Interviewer: The target is an SCP2 domain-containing protein from a Euryarchaeota archaeon.

Its sequence is: MSKMFTEEWFHSFCEMINGDKRYNSNGKGWLWDVDFVIRGDENSNAIKPGLNVRARLKLRDGRCEGVELVKREMERRDGYVIEGKASTWEGVIEGRMTIINAILKGDLSVTGNMRKLTEYILAANDLVRIARMVK

The starting minibinder is: NKPPPLSREELEEEIEFLEEFEKFIIEEIEKLKDELKKAKGNGGKKKKLKARIKKLKTMLAIVKIRVAQAKAILAGQ

Backbone model:
């Protein structure tokens, strides 16, 4: 079973976010939870087809205050959701495509205020960089 | 308290990322403008293309500001 996208992986990710000076700076002023929705697919090393992971990161002012694996039923109107196939997420994290290209091409879909997300795009890129370093 | 300042190398990496983002947005806007010119007799398609171009121009303005801010910080080092 792949280590990536497990509950343990997300907790480590959150801890590493808190220790990253670039994210601590670039994420300052961010006030909303971000849900990462990873849909398992046949091309994934981490998550097989038919399985899904939804991780809610409590990102606040350049820190990660916690992470929760959540069920689909929860609806969000004041938060952000970034959703895509596990193989797409793996490609972004491993550097085979940029998060920008994935979003612009529609391989990752965003629910939330796109203007605000664009204002924090450096913070988003920091999260990708940090994710790549999680063991 | 403020986090430590980014190194010159880290700032240069951020600027490179932002400039790449800027280039992608400009290229997409140009592609959509060409599609708009070709959308004769399809008012619905034209409206969708115009709306998307408008959104991308807003994103471009934001990215240009972030590029200028990052370059100003670098120049102060």
């Amino acid at each position: 079973m792949s280590k990536m996208f497990t509950e343990e992986w997300f907790h480590s990710f959150c801890e590493m976010i808190n220790g990253d000076k670039r994210y601590n700076s670039n994420g300052k002023g961010w006030l909303w939870d971000v849900d990462f929705v990873i849909r398992g697919d046949e091309n994934s090393n981490a998550i097989k087809p038919g399985l899904n992971v939804r991780a809610r990161l409590k990102l606040r002012d350049g820190r990660c205050e916690g992470v929760e694996l959540v069920k689909r039923e929860m609806e969000r109107r004041d938060g952000y959701v970034i959703e895509g196939k596990a193989s797409t997420w793996e490609g972004v994290i491993e550097g085979r495509m940029t998060i920008i290209n994935a979003i612009l091409k529609g391989d990752l879909s965003v629910t939330g205020n796109m203007r605000k997300l664009t204002e924090y795009i450096l913070a988003a890129n920091d999260l990708v960089r940090i994710a790549r370093m999680v063991k | 308290n403020k986090p430590p300042p980014l190194s010159r190398e880290e700032l240069e990496e951020e600027i490179e990322f932002l400039e790449e983002f800027e280039k992608f947005i400009i290229e997409e806007i140009e592609k959509l403008k060409d599609e708009l010119k070709k959308a004769k007799g399809n008012g619905g398609k034209k409206k969708k293309l115009k709306a998307r171009i408008k959104k991308l121009k807003t994103m471009l303005a934001i990215v240009k500001i972030r590029v200028a801010q990052a370059k100003a910080i670098l120049a102060g080092q």

Designer: All structures, and all verdicts on whether binding rises, falls or holds, are computed rather than measured.

Interviewer: How does the first candidate, L18I+M59Q in the binder, fare?

Designer: It ranks far worse than the start, which remains the running best. L18, on the binder's first helix, rests against target L122, while M59, on the second, meets target M114 and T118. The candidate cannot be placed reliably on the target. Reshaping one hydrophobic contact and making another polar could each hurt, but this pairing cannot separate them.

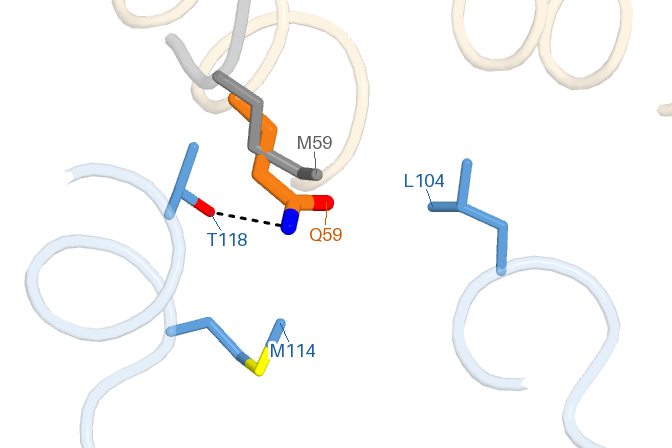
M59Q beside target L104, M114 and T118, with the old side chain gray, the new one orange and target residues blue. Only one of the repeated predictions is pictured each time, with dashes for its possible hydrogen bonds; the discussion ignores those that don't recur across predictions.

Interviewer: What happens with I62L?

Designer: The modelled interaction gets much weaker, so I62 stays. It lies on the second helix against target R115, T118 and E119, and with leucine no dependable bound arrangement emerges. The two side chains are equal in size but branch differently, which suggests that shape matters here as well as hydrophobicity.

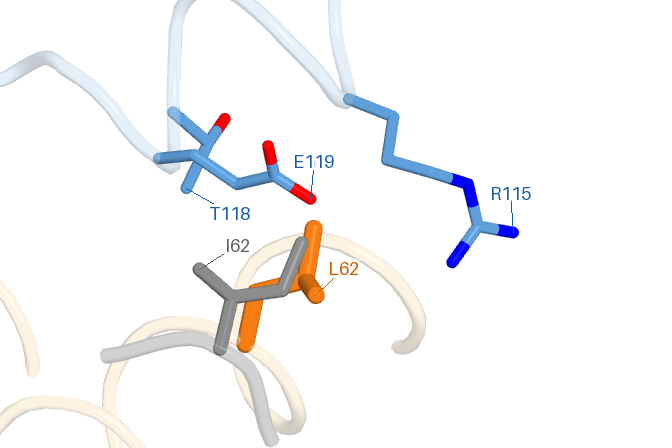
I62L with target R115, T118 and E119.

Interviewer: And F21Y+I62S?

Designer: It scores far below the start and is dropped. F21, on the first helix, contacts target I100, T118 and I121. Tyrosine brings a hydroxyl to that largely nonpolar patch, while serine removes most of the binder's bulk at 62. Either might explain why the model finds no convincing complex.

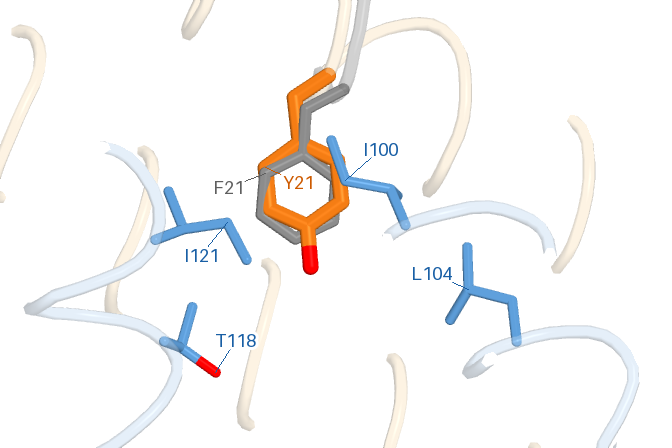
F21Y among target I100, L104, T118 and I121.

Interviewer: What about E13D+R66Q?

Designer: It ranks better and becomes the running best. On the first helix, the shorter D13 keeps the salt bridge to target R22. On the second, R66 hydrogen-bonds to the backbone of target E119, whereas Q66 reaches the backbones of both T118 and E119. A compact amide may suit that stretch better, though neither substitution is tested alone.

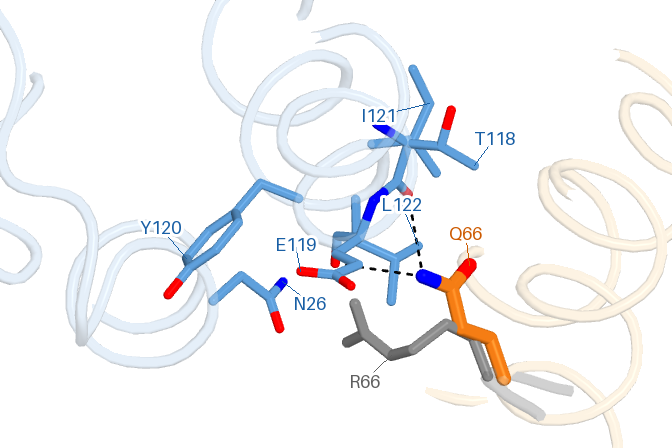
R66Q near target N26 and the stretch from T118 to L122.

Interviewer: How does L6F+F17N+F24V compare?

Designer: It underperforms in silico and is set aside. In the binder's opening loop, F6 keeps the contact with target R22 and adds S25. On the first helix, however, F17 covers target I100, I121 and N125, while N17 only grazes L122 and N125. Likewise, F24 lies against target I100, N101 and L104, while V24 merely brushes the latter two. Binder F21 also loses target T118, and binder Q66 its bond to target E119. Thinner hydrophobic packing is a plausible cause.

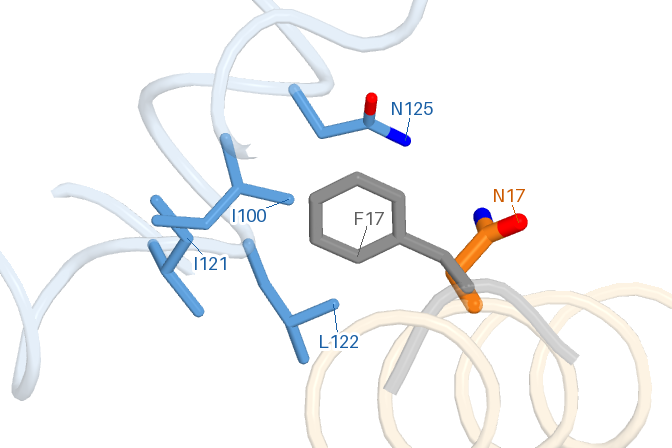
F17N facing target I100, I121, L122 and N125.

Interviewer: What does M59Q do by itself?

Designer: It is predicted to be very harmful, so M59 stays. Methionine touches target T118 in the running best, and with glutamine the binder has no trustworthy placement. Their lengths are similar, so the site seems to need methionine's nonpolar character. This substitution could suffice to explain the first candidate's result, although that does not clear L18I.

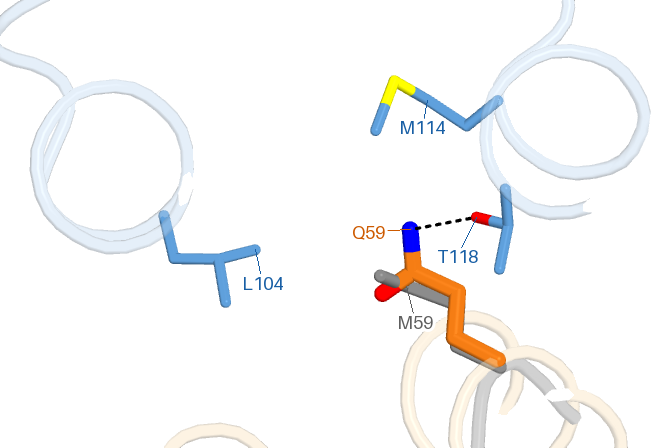
M59Q with target L104, M114 and T118.

Interviewer: Where does S7N+L18F+F24L land?

Designer: It scores below the running best and is not kept. Binder loop position 7 has no lasting target contact either way. F18 adds target I121 to the existing L122 contact, but L24 gives up target I100 and only skims N101 and L104. Elsewhere, binder F21 and I25 gain target L104, and binder E28 forms a salt bridge with target K105, while binder L6 and E14 lose target R22. The binder may be shifting away from R22 at a net cost.

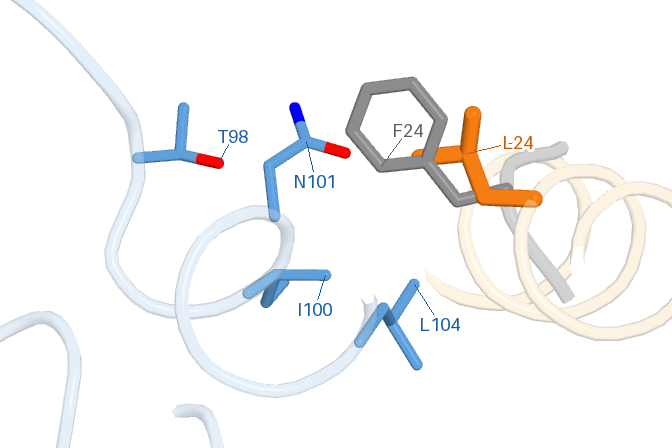
F24L beside target T98, I100, N101 and L104.

Interviewer: And E28F+T58E?

Designer: It outperforms the running best in silico and takes its place. On the first helix, E28 has no steady partner, and F28 makes just a glancing contact with target L104. On the second, T58 leans on target R115, while E58 holds no stable contact. These contacts do not explain the gain.

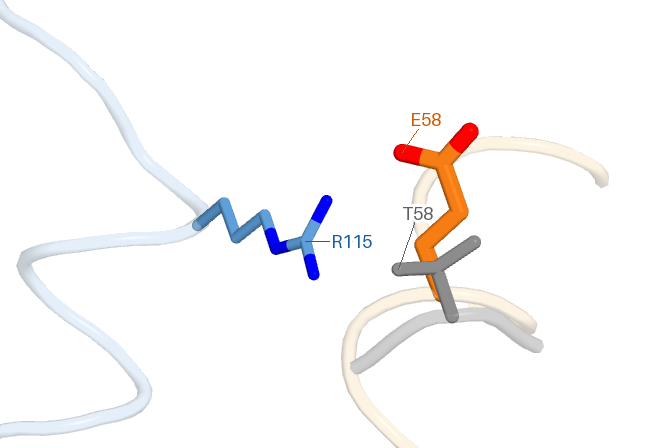
T58E next to target R115.

Interviewer: What is the effect of K2R?

Designer: It is predicted to be harmless but no real help, so the running best keeps K2. Neither side chain engages the target steadily from the opening loop. Binder P3 picks up a contact with target S25, without evident benefit.

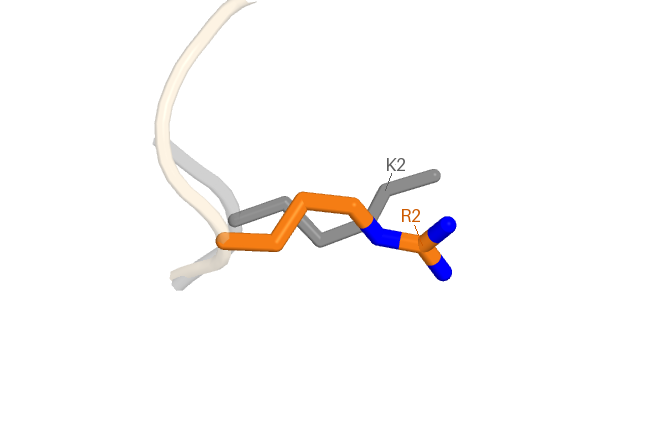
K2R, with no target residue close enough to draw.

Interviewer: How about D13W?

Designer: It ranks far worse, and D13 is retained. Aspartate forms a salt bridge with target R22, whereas tryptophan finds no lasting contact. Both glutamate and aspartate make that bridge, so negative charge appears to be what matters here, though the ring's bulk may also interfere.

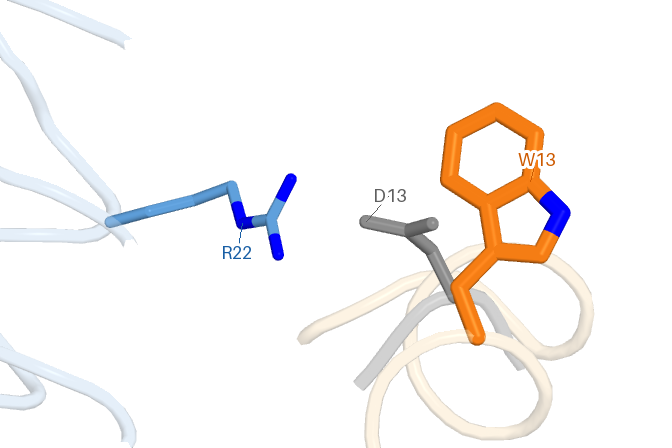
D13W beside target R22.

Interviewer: What comes of E10D+F17T+E58V?

Designer: The modelled interaction gets stronger, and all three carry forward. D10, on the first helix, stays against target R22 but loses the salt bridge to target K21. T17 keeps target L122 while giving up I100, I121 and N125. V58 lightly touches target R115, where E58 has no steady contact. Binder F21 trades target T118 for N125, and binder Q66 loses its bond to target E119. These changes offer no clear reason for the gain, but they show that position 17 can do without a ring in this setting.

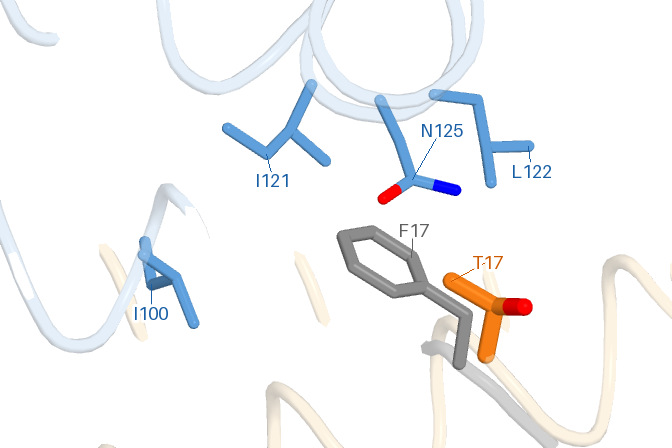
F17T facing target I100, I121, L122 and N125.

Interviewer: How does E14R+L18V+V58E do?

Designer: It underperforms heavily in silico and is discarded. E14, on the first helix, forms a salt bridge with target R22, hydrogen-bonds to N26 and touches L122, although it sits near the like-charged D126. Arginine could repel target R22, and the smaller V18 could loosen the contact with target L122. Glutamate at 58, replacing a faint contact with target R115, is less suspect because an earlier running best carries it. With no reliable complex to inspect, this remains inference.

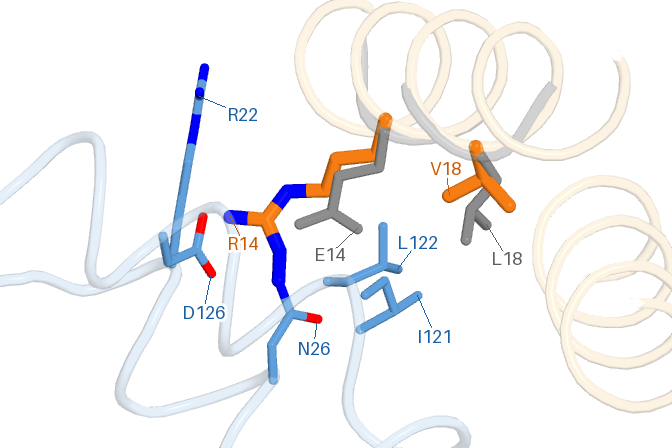
E14R+L18V with target R22, N26, I121, L122 and D126.

Interviewer: What does K2R do on the present running best?

Designer: It ranks about level, so K2 again stays. Lysine and arginine both lack a steady target contact, consistent with this position lying outside the interface.

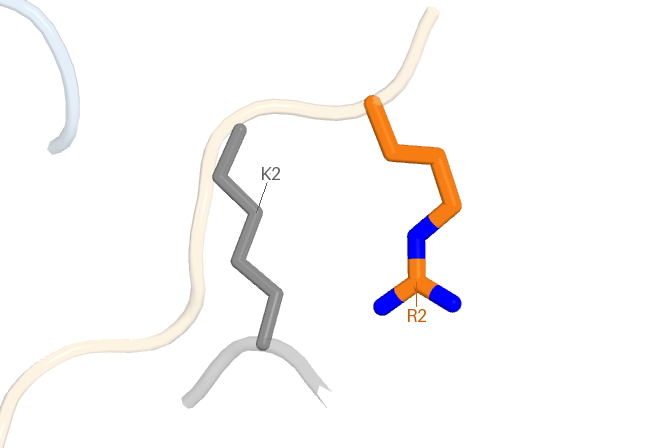
K2R, with the old binder laid onto the new pose and no target residue near enough to draw.

Interviewer: And L18Y+L56I+M59H?

Designer: That combination is predicted to be very harmful and is not adopted. Beforehand, binder L18 meets target L122, binder L56 on the second helix grazes target L104, and binder M59 sits against target M114 and T118. Afterward, the binder's placement is too uncertain to read. Rings bearing polar groups may fit poorly at 18 and 59, but no single substitution can be blamed.

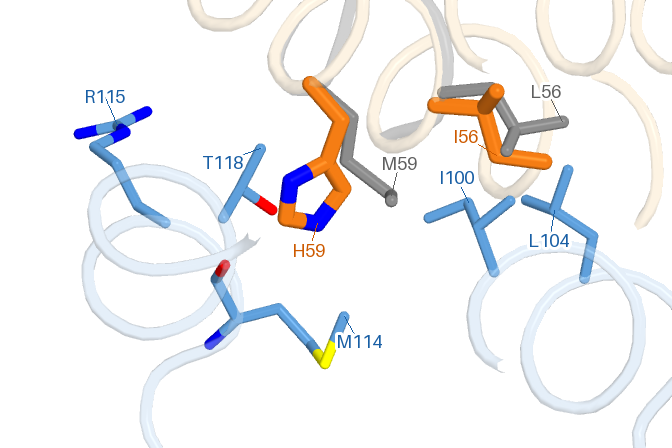
L56I+M59H laid onto the earlier design's pose, with target I100, L104, M114, R115 and T118.

Interviewer: What happens with F24Q?

Designer: It scores above the running best and replaces it. By this stage F24 contacts only target T98. Q24 hydrogen-bonds to that threonine and also lies along target T98, I100 and N101. Because the substitution comes alone, the gain belongs to it. Glutamine probably suits this partly polar spot by combining reach with an amide, which the earlier valine and leucine lack.

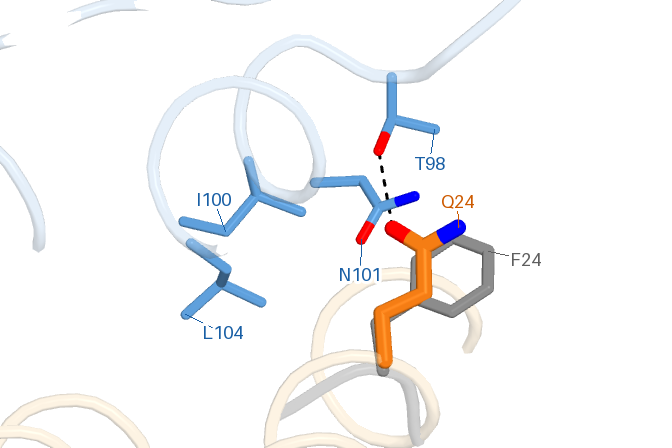
F24Q beside target T98, I100, N101 and L104.

Interviewer: How does E14K+F21L+R52K fare?

Designer: The modelled interaction gets far weaker, leaving the running best unchanged. K14 keeps target L122 but loses the salt bridge to R22 and the hydrogen bond to N26. F21 spans target T98, I100, I121 and N125, while L21 reaches only I100. Position 52, on the second helix, stays marginal, brushing target K105 as well as L104. Binder L6 and D10 also let go of target R22. Both the charge reversal and the lost ring could contribute.

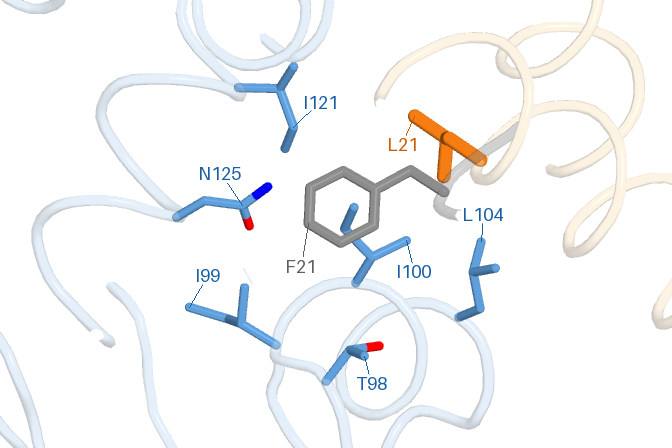
F21L among target T98, I99, I100, L104, I121 and N125.

Interviewer: Which design is best overall?

Designer: The candidate that adds F24Q. It carries E10D+E13D+F17T+F24Q+E28F+T58V+R66Q relative to the start, ranks far better, and has a confidently predicted interface.

Its sequence is: NKPPPLSREDLEDEIETLEEFEKQIIEFIEKLKDELKKAKGNGGKKKKLKARIKKLKVMLAIVKIQVAQAKAILAGQ

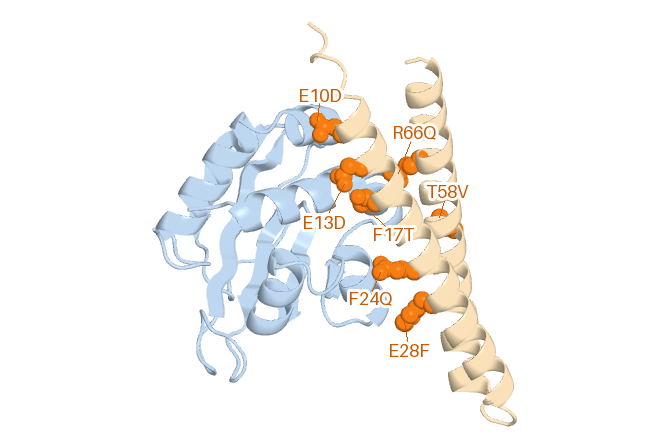
The whole final complex, with the target pale blue, the binder pale orange and side chains that differ from the start as orange spheres.

Interviewer: What does this target want from a binder?

Designer: The predictions favor acidic side chains around target R22. Binder D10, D13 and E14 all form salt bridges with it, and E14 also hydrogen-bonds to target N26.

They also favor closely fitted hydrophobic groups: binder L18 against target L122, binder F21 across target I100 and I121, and binder M59 and I62 around target T118. Binder I25 and F28 extend that surface over target I100 and L104. At the polar margins, glutamine suits binder position 24, bonding to target T98, and position 66, bonding to the backbone of target T118. A small threonine is accommodated at binder position 17.

The clearest things to avoid in the binder are tryptophan in place of the acid at 13, glutamine at 59, and even leucine at 62, each predicted to be very harmful alone. Positive charge at 14 and replacements of L18 or F21 also look unfavorable, though that evidence comes only from combined substitutions.